# Fitting a minibinder to a tail assembly chaperone

An asparagine sits among the leucines and valine of one helix in this target, a polar side chain in an otherwise oily patch. The target is a tail assembly chaperone from Alphaproteobacteria, and charged residues line the edges of that patch.

Target sequence: MTKEQVTQVATDEFDLTELDAADEDVMVVKRNDGTETGWKWTFAGPGHPKTIEQSNRLARERLRREKEQEQAQVNGKKWKAPDETPNEVLERNVRLVVERLLGWSPIKMNGQDHPFSPENAKALLTDRRKGTLLIQSLEFLGDDAAFTQRSENS

Starting binder, a 67-residue minibinder: RRRRRSSRERRRLLYNLDLLEDIMTFFAFIVEYYFGDDDDDEDPKVIKRVAQRFKKLYERYQRLLKQ

Predicted structure:
């Protein structure tokens, strides 16, 4: 008899590791004209440890700014936000992307395999000639943030 | 007046707001970084795309603030 054949089919469609995959989001990289390249980047999702670490870092920075604002107000001074150069804004945003980036699908650069590493990702994301990578990565993360918040409410 | 729970939901909301603020700041500076002062022949389509992306993020940011 084939009871295990039926059980095997039903059991094989669900695996507890699918819950782990829910903590990852995949972005398909697009060309400048908006067409998809087939290259896929995997990001840490909202519950992933790397996203939690990033959240904690941003919260510490916010609390520090709030404390600076309170100090200036007590001293009768006007609080002023730190000035940033465009390159510092770039570096801060590249860090946002790299902190949540877990990997990418196989890809070639100059005919050679270009494996994922945080160092290789940072290099690509800071390359002016590949500016669309940072732009679409930030849009993806921004959309994911808004989408994830709505999903929890619905 | 219904209030949202919990400290976990509040922390996630604050994270999303912080993230969107950083991203919006980047889009405000993107033209200077990628085109520079003297090398850009400003392409109106590029400026329009940057403005559209900023507007989309800003609208999402405003929706989150009202929660």
């Amino acid at each position: 008899m084939t009871k295990e054949q039926v059980t095997q089919v039903a059991t094989d469609e669900f695996d507890l590791t699918e819950l782990d995959a829910a903590d990852e989001d995949v972005m398909v990289v697009k060309r400048n004209d908006g067409t998809e390249t087939g290259w896929k980047w995997t990001f840490a999702g909202p519950g992933h440890p790397k996203t939690i670490e990033q959240s904690n870092r941003l919260a510490r920075e916010r609390l520090r700014r709030e404390k600076e604002q309170e100090q200036a107000q007590v001293n009768g001074k006007k609080w002023k936000a730190p000035d940033e150069t465009p390159n510092e804004v770039l570096e801060r945003n590249v860090r946002l992307v790299v902190e949540r980036l877990l990997g990418w699908s196989p890809i070639k650069m100059n005919g050679q395999d270009h494996p994922f590493s945080p160092e290789n990702a940072k290099a690509l994301l800071t390359d002016r000639r590949k500016g669309t990578l940072l732009i679409q990565s930030l849009e993806f993360l921004g959309d994911d943030a808004a989408f994830t918040q709505r999903s929890e409410n619905s | 007046r219904r209030r949202r729970r919990s400290s976990r939901e509040r922390r996630r909301l604050l994270y999303n707001l912080d993230l969107l603020e950083d991203i919006m700041t980047f889009f405000a500076f993107i033209v200077e970084y990628y085109f520079g002062d003297d090398d850009d022949d400003e392409d109106p389509k590029v400026i329009k795309r940057v403005a559209q992306r900023f507007k989309k993020l800003y609208e999402r940011y405003q929706r989150l603030l009202k929660q």

The binder's first helix lay across the site, with its Asp22 and Phe26 meeting that asparagine, the target's Asn93. Its second helix reached an acidic edge formed by the target's Glu139 and Asp143.

All structures and binding effects here were predicted by computation, with nothing measured in a laboratory. At each step, a script made replacements in the parent, meaning the best design so far, and the variant was ranked against it.

## Step 1: R12A

Arg12, on the binder's first helix, only grazed the target's Pro46 and Thr148. With alanine there, the design ranked about the same, and the parent stayed. Ala12 made no lasting contact, suggesting that the arginine had contributed little.

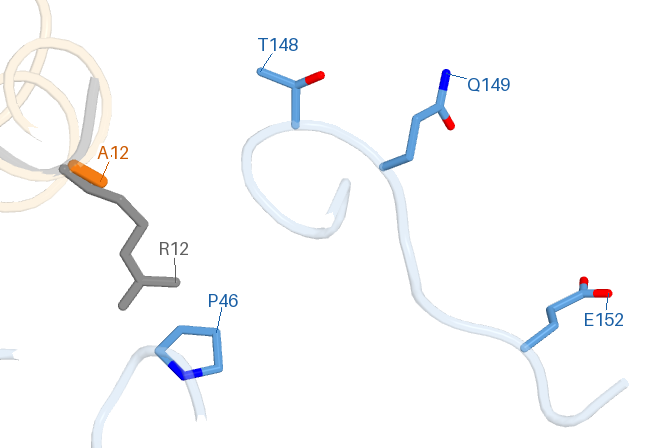
R12A near target Pro46 and Thr148, with the old side chain in gray, the new one in orange and target residues in blue. Here and below, any dashes link polar atoms that lie close in one sampled model; the text goes by what most predictions agree on, which may be fewer bonds.

## Step 2: R4T

Threonine replaced Arg4, which sat in the binder's opening loop with no regular target partner. The ranking hardly moved, so the change was not kept. Thr4 also stayed clear of the target, which probably explains the indifference.

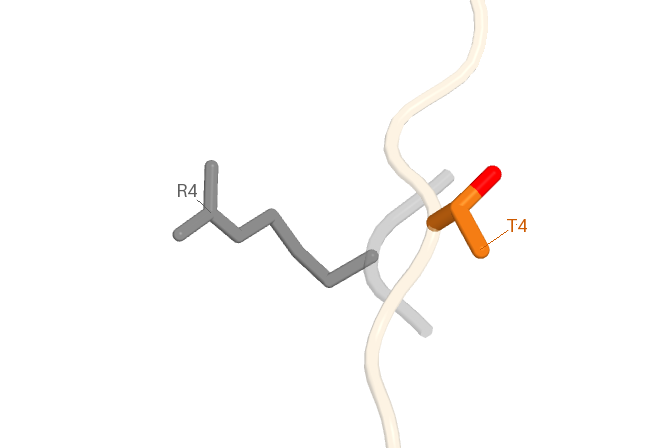
R4T, with the old binder laid onto the new pose and no target residue close enough to draw.

## Step 3: N16A+V46Q

The binder's Asn16 rested against target Ala145 and hydrogen-bonded to its backbone, while Val46, on the second helix, was out of contact. The double replacement ranked better and became the parent.

Ala16 only brushed Ala145, and Gln46 found no partner, but the binder shifted. Its Val50 and Phe54 settled against target Glu139, and its Arg53 gained a salt bridge to Asp143, although Arg53 and Arg60 lost some packing. The new seating may explain the gain, which cannot be assigned to either replacement alone.

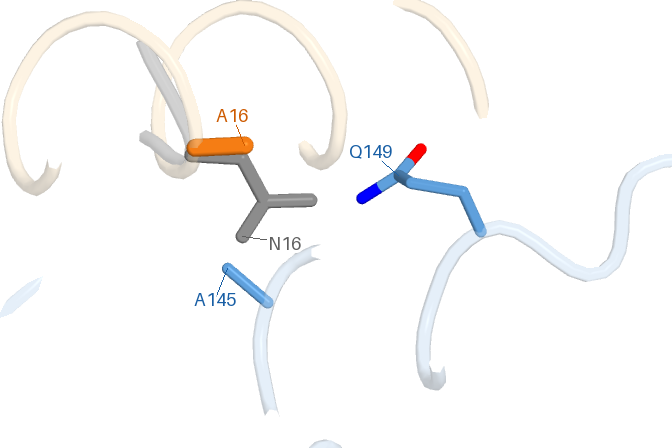
N16A beside target Ala145 and Gln149.

## Step 4: L13H+F27K

Both replacements fell on the first helix, where Leu13 had no stable contact and Phe27 leaned on the target's Ile135. This variant ranked far worse and was dropped. It could not be placed reliably on the target. Putting a charged lysine against a hydrophobic surface was a plausible cause, though the histidine may have contributed.

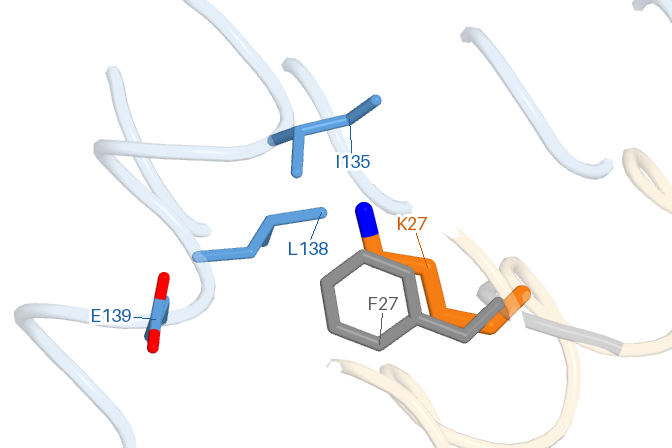
F27K with target Ile135, Leu138 and Glu139.

## Step 5: L14F+L19D

In the parent, Leu14 touched the target's Arg62, and Leu19 nestled against its Leu96 and Leu141. Replacing both gave a design that ranked far worse, with no trustworthy binding arrangement. Burying aspartate among leucines would strip water from its charge without supplying a partner, a likely cost, although the bulkier Phe14 was not tested separately.

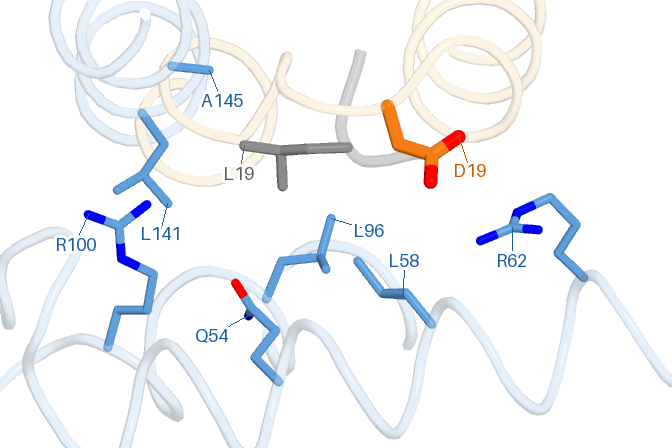
L19D, with the variant laid onto the earlier design's pose, near target Leu58, Leu96, Arg100 and Leu141.

## Step 6: Y15A+F27L

The binder's Tyr15 lay along target Thr51, Gln54, Ser55 and Leu58, hydrogen-bonding to Gln54 and Arg100, while its Phe27 met Ile135. The pair ranked far worse than the parent, and no dependable pose emerged. Alanine cannot supply tyrosine's reach or hydroxyl, and leucine lacks phenylalanine's flat face, so either loss could have mattered.

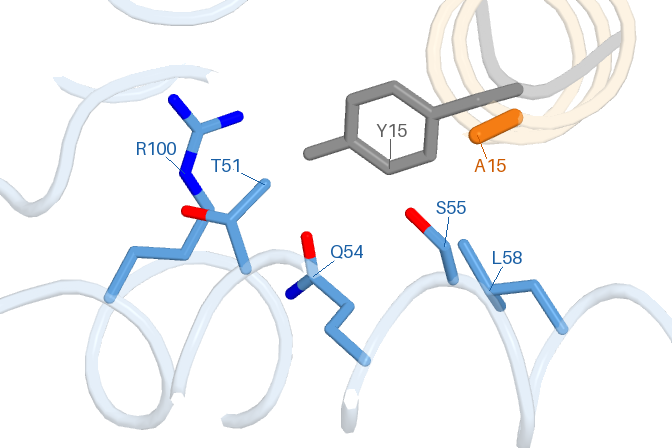
Y15A among target Thr51, Gln54, Ser55, Leu58 and Arg100.

## Step 7: L13Y

Leu13, a first-helix residue with no persistent target contact, became tyrosine. The result ranked worse. Tyr13 did not engage the target either, but the binder moved: Val50 and Phe54 left target Glu139, Phe54 also left Gly142, and the binder's Arg53 and Leu57 took their places. The contacts do not explain why this replacement moved the binder.

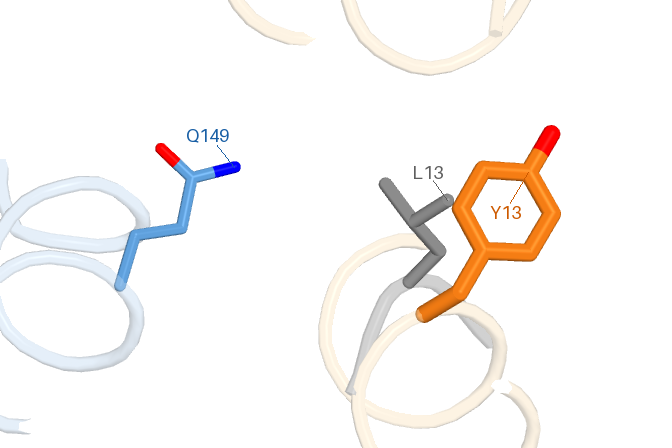
L13Y near target Gln149.

## Step 8: Y15F+L19N

This step removed the hydroxyl from Tyr15, the hydrogen-bond partner of target Gln54 and Arg100, and put an amide in place of Leu19, which touched target Leu96 and Leu141. It ranked far worse, leaving the binder's placement uncertain. Both polar replacements of Leu19 had now accompanied large setbacks, hinting at a need for a hydrophobic side chain, but neither was made alone.

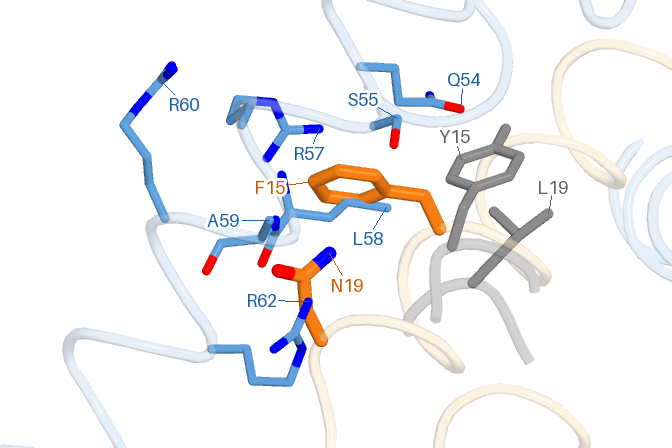
Y15F+L19N, with the variant laid onto the earlier design's pose, near target Gln54, Ser55, Leu58 and Arg62.

## Step 9: L13Q+Y33K

Tyr33, in the loop after the first helix, rested on target Pro86 in the parent, whereas Leu13 had no partner. Together the replacements ranked worse. Neither new side chain held on to the target, and a shift in pose brought the binder's Asp22 near the target's like-charged Glu61 and broke the salt bridge from binder Arg53 to Asp143. Lost ring packing and poorer charge pairing may both have counted.

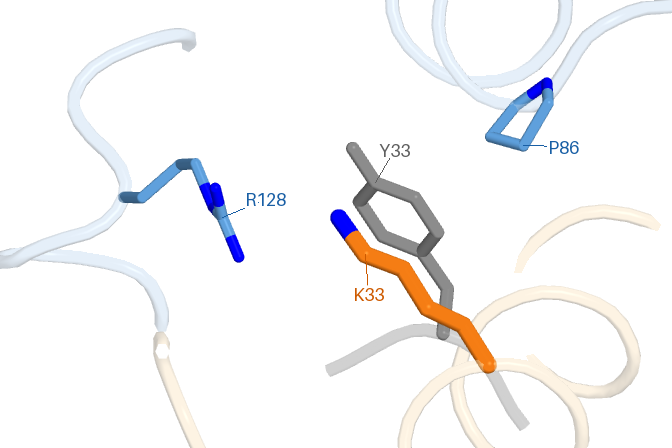
Y33K with target Pro86 and Arg128.

## Step 10: F27K

Here lysine alone replaced Phe27, the ring lying against target Ile135. The design ranked far worse. Lys27 made no steady contact, and as the binder shifted, its Phe54 left target Asp143 and its Tyr61 lost a hydrogen bond to the backbone of Ala146. This replacement was therefore enough for a setback as severe as that of step 4, probably because it removed hydrophobic bulk.

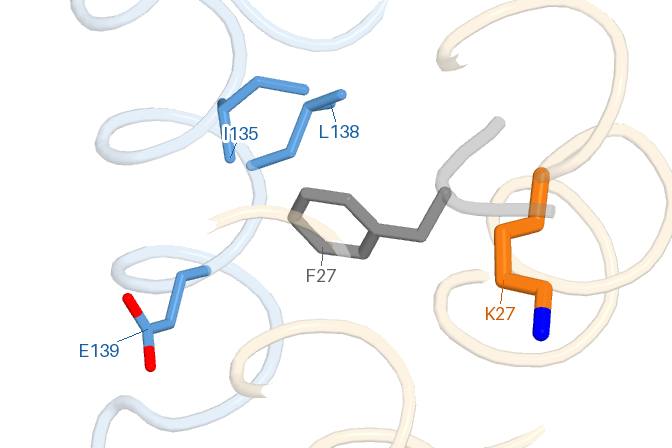
F27K beside target Ile135, Leu138 and Glu139.

## Step 11: Y15D+F29M

Aspartate replaced Tyr15, which packed along the target from Thr51 to Leu58, and methionine replaced Phe29, which covered target Pro86 and Val89. The variant ranked worse. Met29 kept both partners, while Asp15 touched only Ser55 and lost the hydrogen bonds to Gln54 and Arg100. That makes position 15 the likelier cause, and a new contact between binder Ile47 and target Ile135 evidently did not compensate.

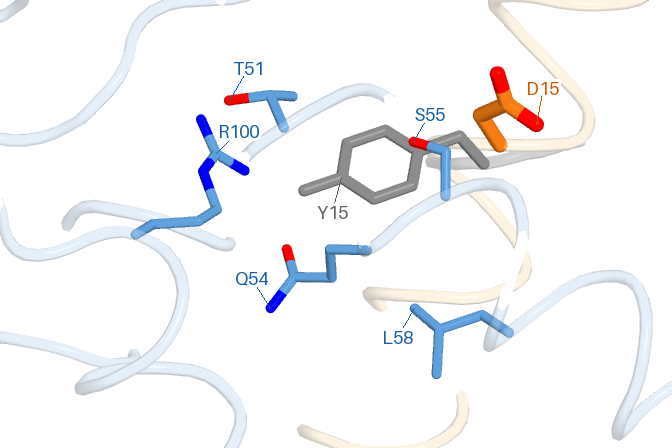
Y15D with target Thr51, Gln54, Ser55, Leu58 and Arg100.

## Step 12: F27N

Phe27, still against target Ile135, was exchanged for the small, neutral asparagine. This ranked far worse too. Asn27 failed to engage, and binder Phe54 lost target Asp143, although Ile47 reached Ile135. Since charged and neutral polar residues both fared badly, the missing hydrophobic ring seems to have been the shared problem.

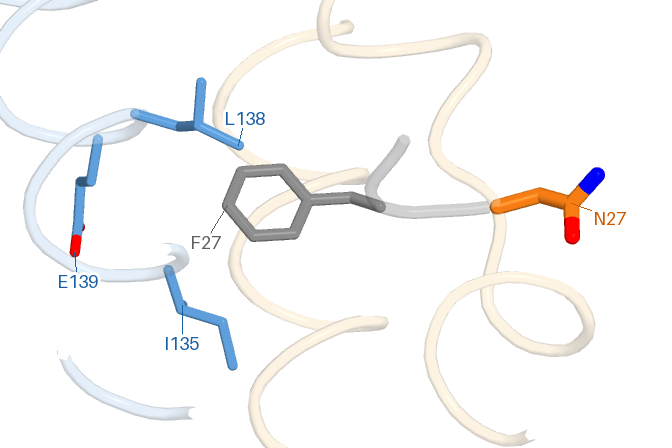
F27N near target Ile135, Leu138 and Glu139.

## Step 13: Y34R+L57Y

The binder's loop residue Tyr34 lay against target Arg128, and Leu57, on the second helix, touched target Ala146. The combination ranked better and was carried forward as the parent.

Arg34 had no stable contact, but Tyr57 kept Ala146 while adding packing and a hydrogen bond to Asp143. Elsewhere, binder Asp22 regained a backbone hydrogen bond to Asn93, and Phe27 lost touch with Ile135. Tyrosine suits an acidic edge because its hydroxyl can donate to a carboxylate, so it may have driven the gain, though it was not tested alone.

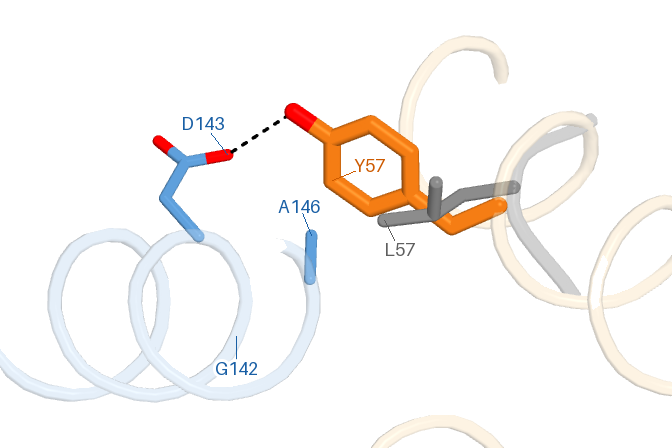
L57Y with target Gly142, Asp143 and Ala146.

## Step 14: D40Y

Asp40 sat in the loop between the binder's helices, without a regular partner on the target. Tyrosine in its place ranked better, giving a new parent. The ring lay against target Arg128, Gly131 and Ile135, and binder Glu42 gained a hydrogen bond to the backbone of Thr132. A large aromatic side chain probably let the loop cover surface that a short, charged one could not.

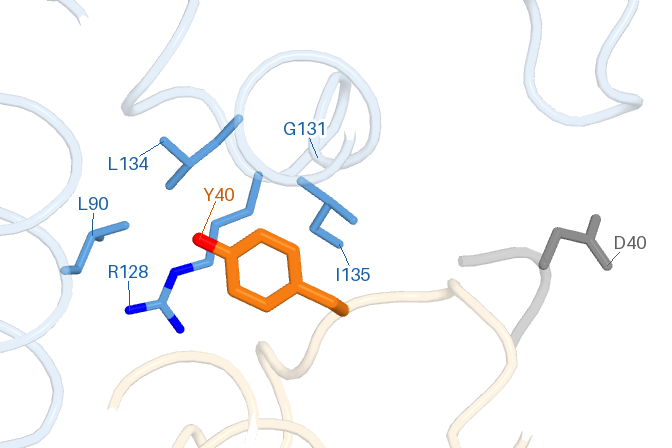
D40Y, with the old binder laid onto the new pose, near target Arg128, Gly131 and Ile135.

## Step 15: R12A+I30E

Arg12 now skimmed target Pro46 and Gly47, while Ile30, late in the first helix, pressed on target Ile135. Changing both ranked far worse. Neither new residue kept a contact, and the binder shifted, pulling its Leu20, Phe27 and Phe35 off target Gly142, Leu138 and Pro86, respectively. Because R12A had been harmless in an earlier parent, glutamate's charge beside Ile135 was the probable cause.

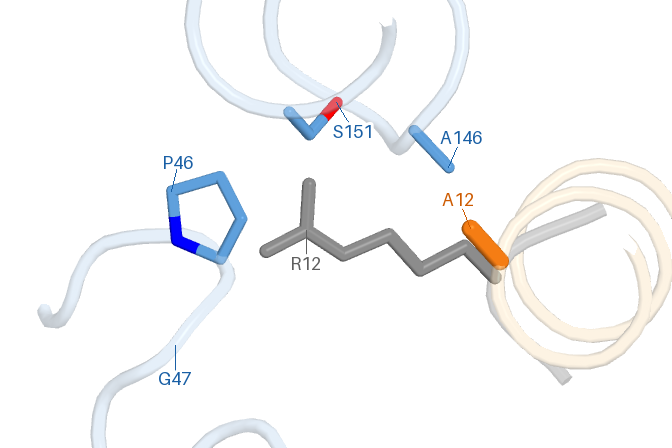
R12A near target Pro46, Gly47, Ala146 and Ser151.

## Step 16: I30L

The same Ile30, in contact with target Ile135, became its isomer leucine. The design ranked worse than the parent. Leu30 still reached Ile135, but binder Thr25 and Phe35 lost target Val89 and Leu90, respectively, while Tyr61 gained Ala146. Shape apparently mattered as well as greasiness, since isoleucine branches nearer the backbone and fills space differently.

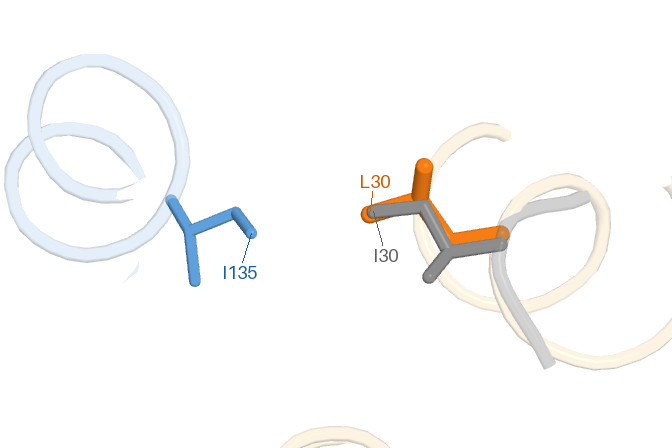
I30L against target Ile135.

## Step 17: L13Y+F26A

Leu13 remained out of contact, whereas Phe26 was surrounded by the target's Val89, Leu90, Asn93, Leu134 and Leu138. With both replaced, the variant ranked far worse. Tyr13 found no partner and Ala26 only brushed Asn93 and Leu138. The binder moved, gaining a salt bridge from its Glu21 to target Arg62 but losing packing at its Leu20 and Phe27. The gap left by the ring probably added to the penalty L13Y had shown alone.

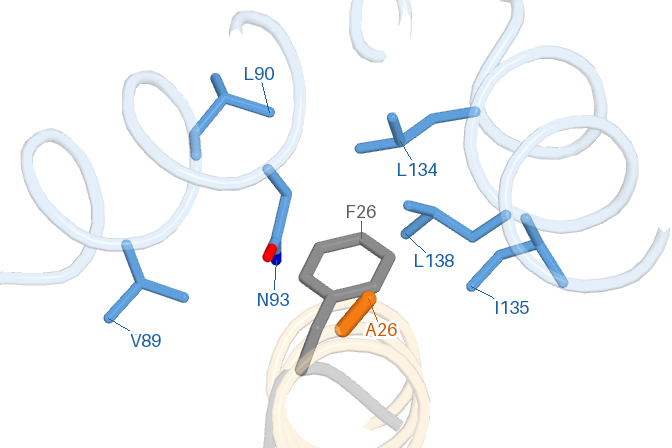
F26A among target Val89, Leu90, Asn93, Leu134 and Leu138.

## Step 18: D22A+D43N

The binder's Asp22 formed a salt bridge with target Arg92, made a backbone hydrogen bond to Asn93 and touched Leu96. Its loop residue Asp43 had no steady contact. Neutralizing both ranked far worse. Ala22 only grazed those partners, Asn43 stayed unengaged, and the pose shifted at the expense of packing by binder Asp18, Leu20 and Phe27. The lost salt bridge is the likeliest explanation, though D22A was not isolated.

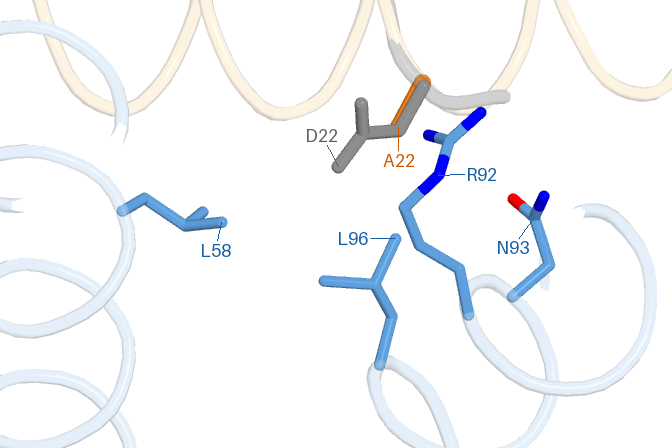
D22A with target Leu58, Arg92, Asn93 and Leu96.

## Step 19: R11S

Serine replaced Arg11, which made glancing contact with target Ser55 from the first helix. The variant ranked level with the parent, which was retained. Ser11 had no lasting contact, so this arginine seems to have been dispensable.

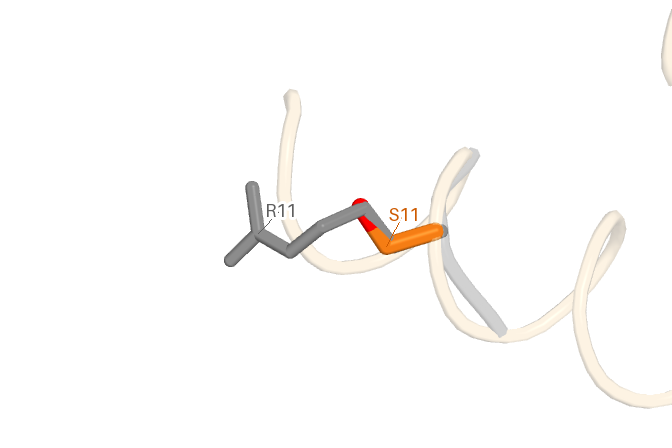
R11S, with no target residue near enough to draw.

## The final design

The best design was the one made in step 14, carrying N16A+Y34R+D40Y+V46Q+L57Y. It ranked far better than the start, and its interface was predicted with confidence.

Final sequence: RRRRRSSRERRRLLYALDLLEDIMTFFAFIVEYRFGDDDYDEDPKQIKRVAQRFKKYYERYQRLLKQ

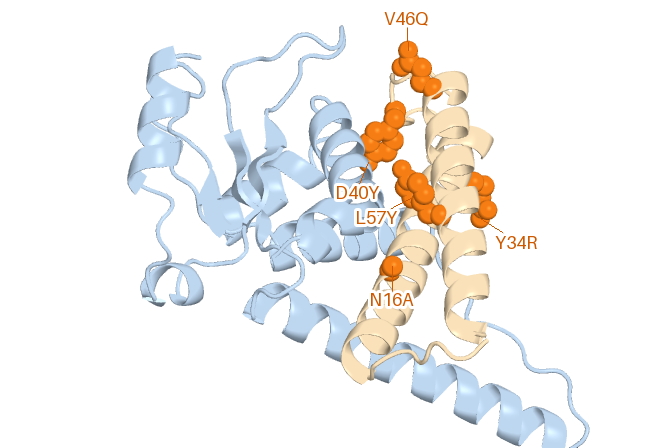
The whole final complex, with the target in pale blue, the binder in pale orange and side chains that differ from the start as orange spheres.

## What this target wants from a binder

The predictions favored a helix with a hydrophobic face: Leu19 against the target's Leu96 and Leu141, Phe26 between its Leu90 and Leu138, Phe27 on Leu138, and Ile30 on Ile135. Single replacements supported a large hydrophobic ring at position 27 and isoleucine over leucine at 30, while the evidence for 19 and 26 came from pairs. Paired replacements also pointed to two polar anchors on the binder, Tyr15 for the target's Gln54 and Arg100, and Asp22 for its Arg92.

Gains came around that core. The predictions favored tyrosine at binder position 40, covering the target's Arg128, Gly131 and Ile135. They also favored N16A+V46Q, and Y34R+L57Y, which placed a hydrogen-bond donor beside the target's Asp143. The binder's arginines at 4, 11 and 12 mattered little. The changes to avoid, by these predictions, were putting charged or polar residues on the hydrophobic face, shrinking its rings and removing the polar anchors. Even Leu13, which made no steady contact with the target, was best left alone.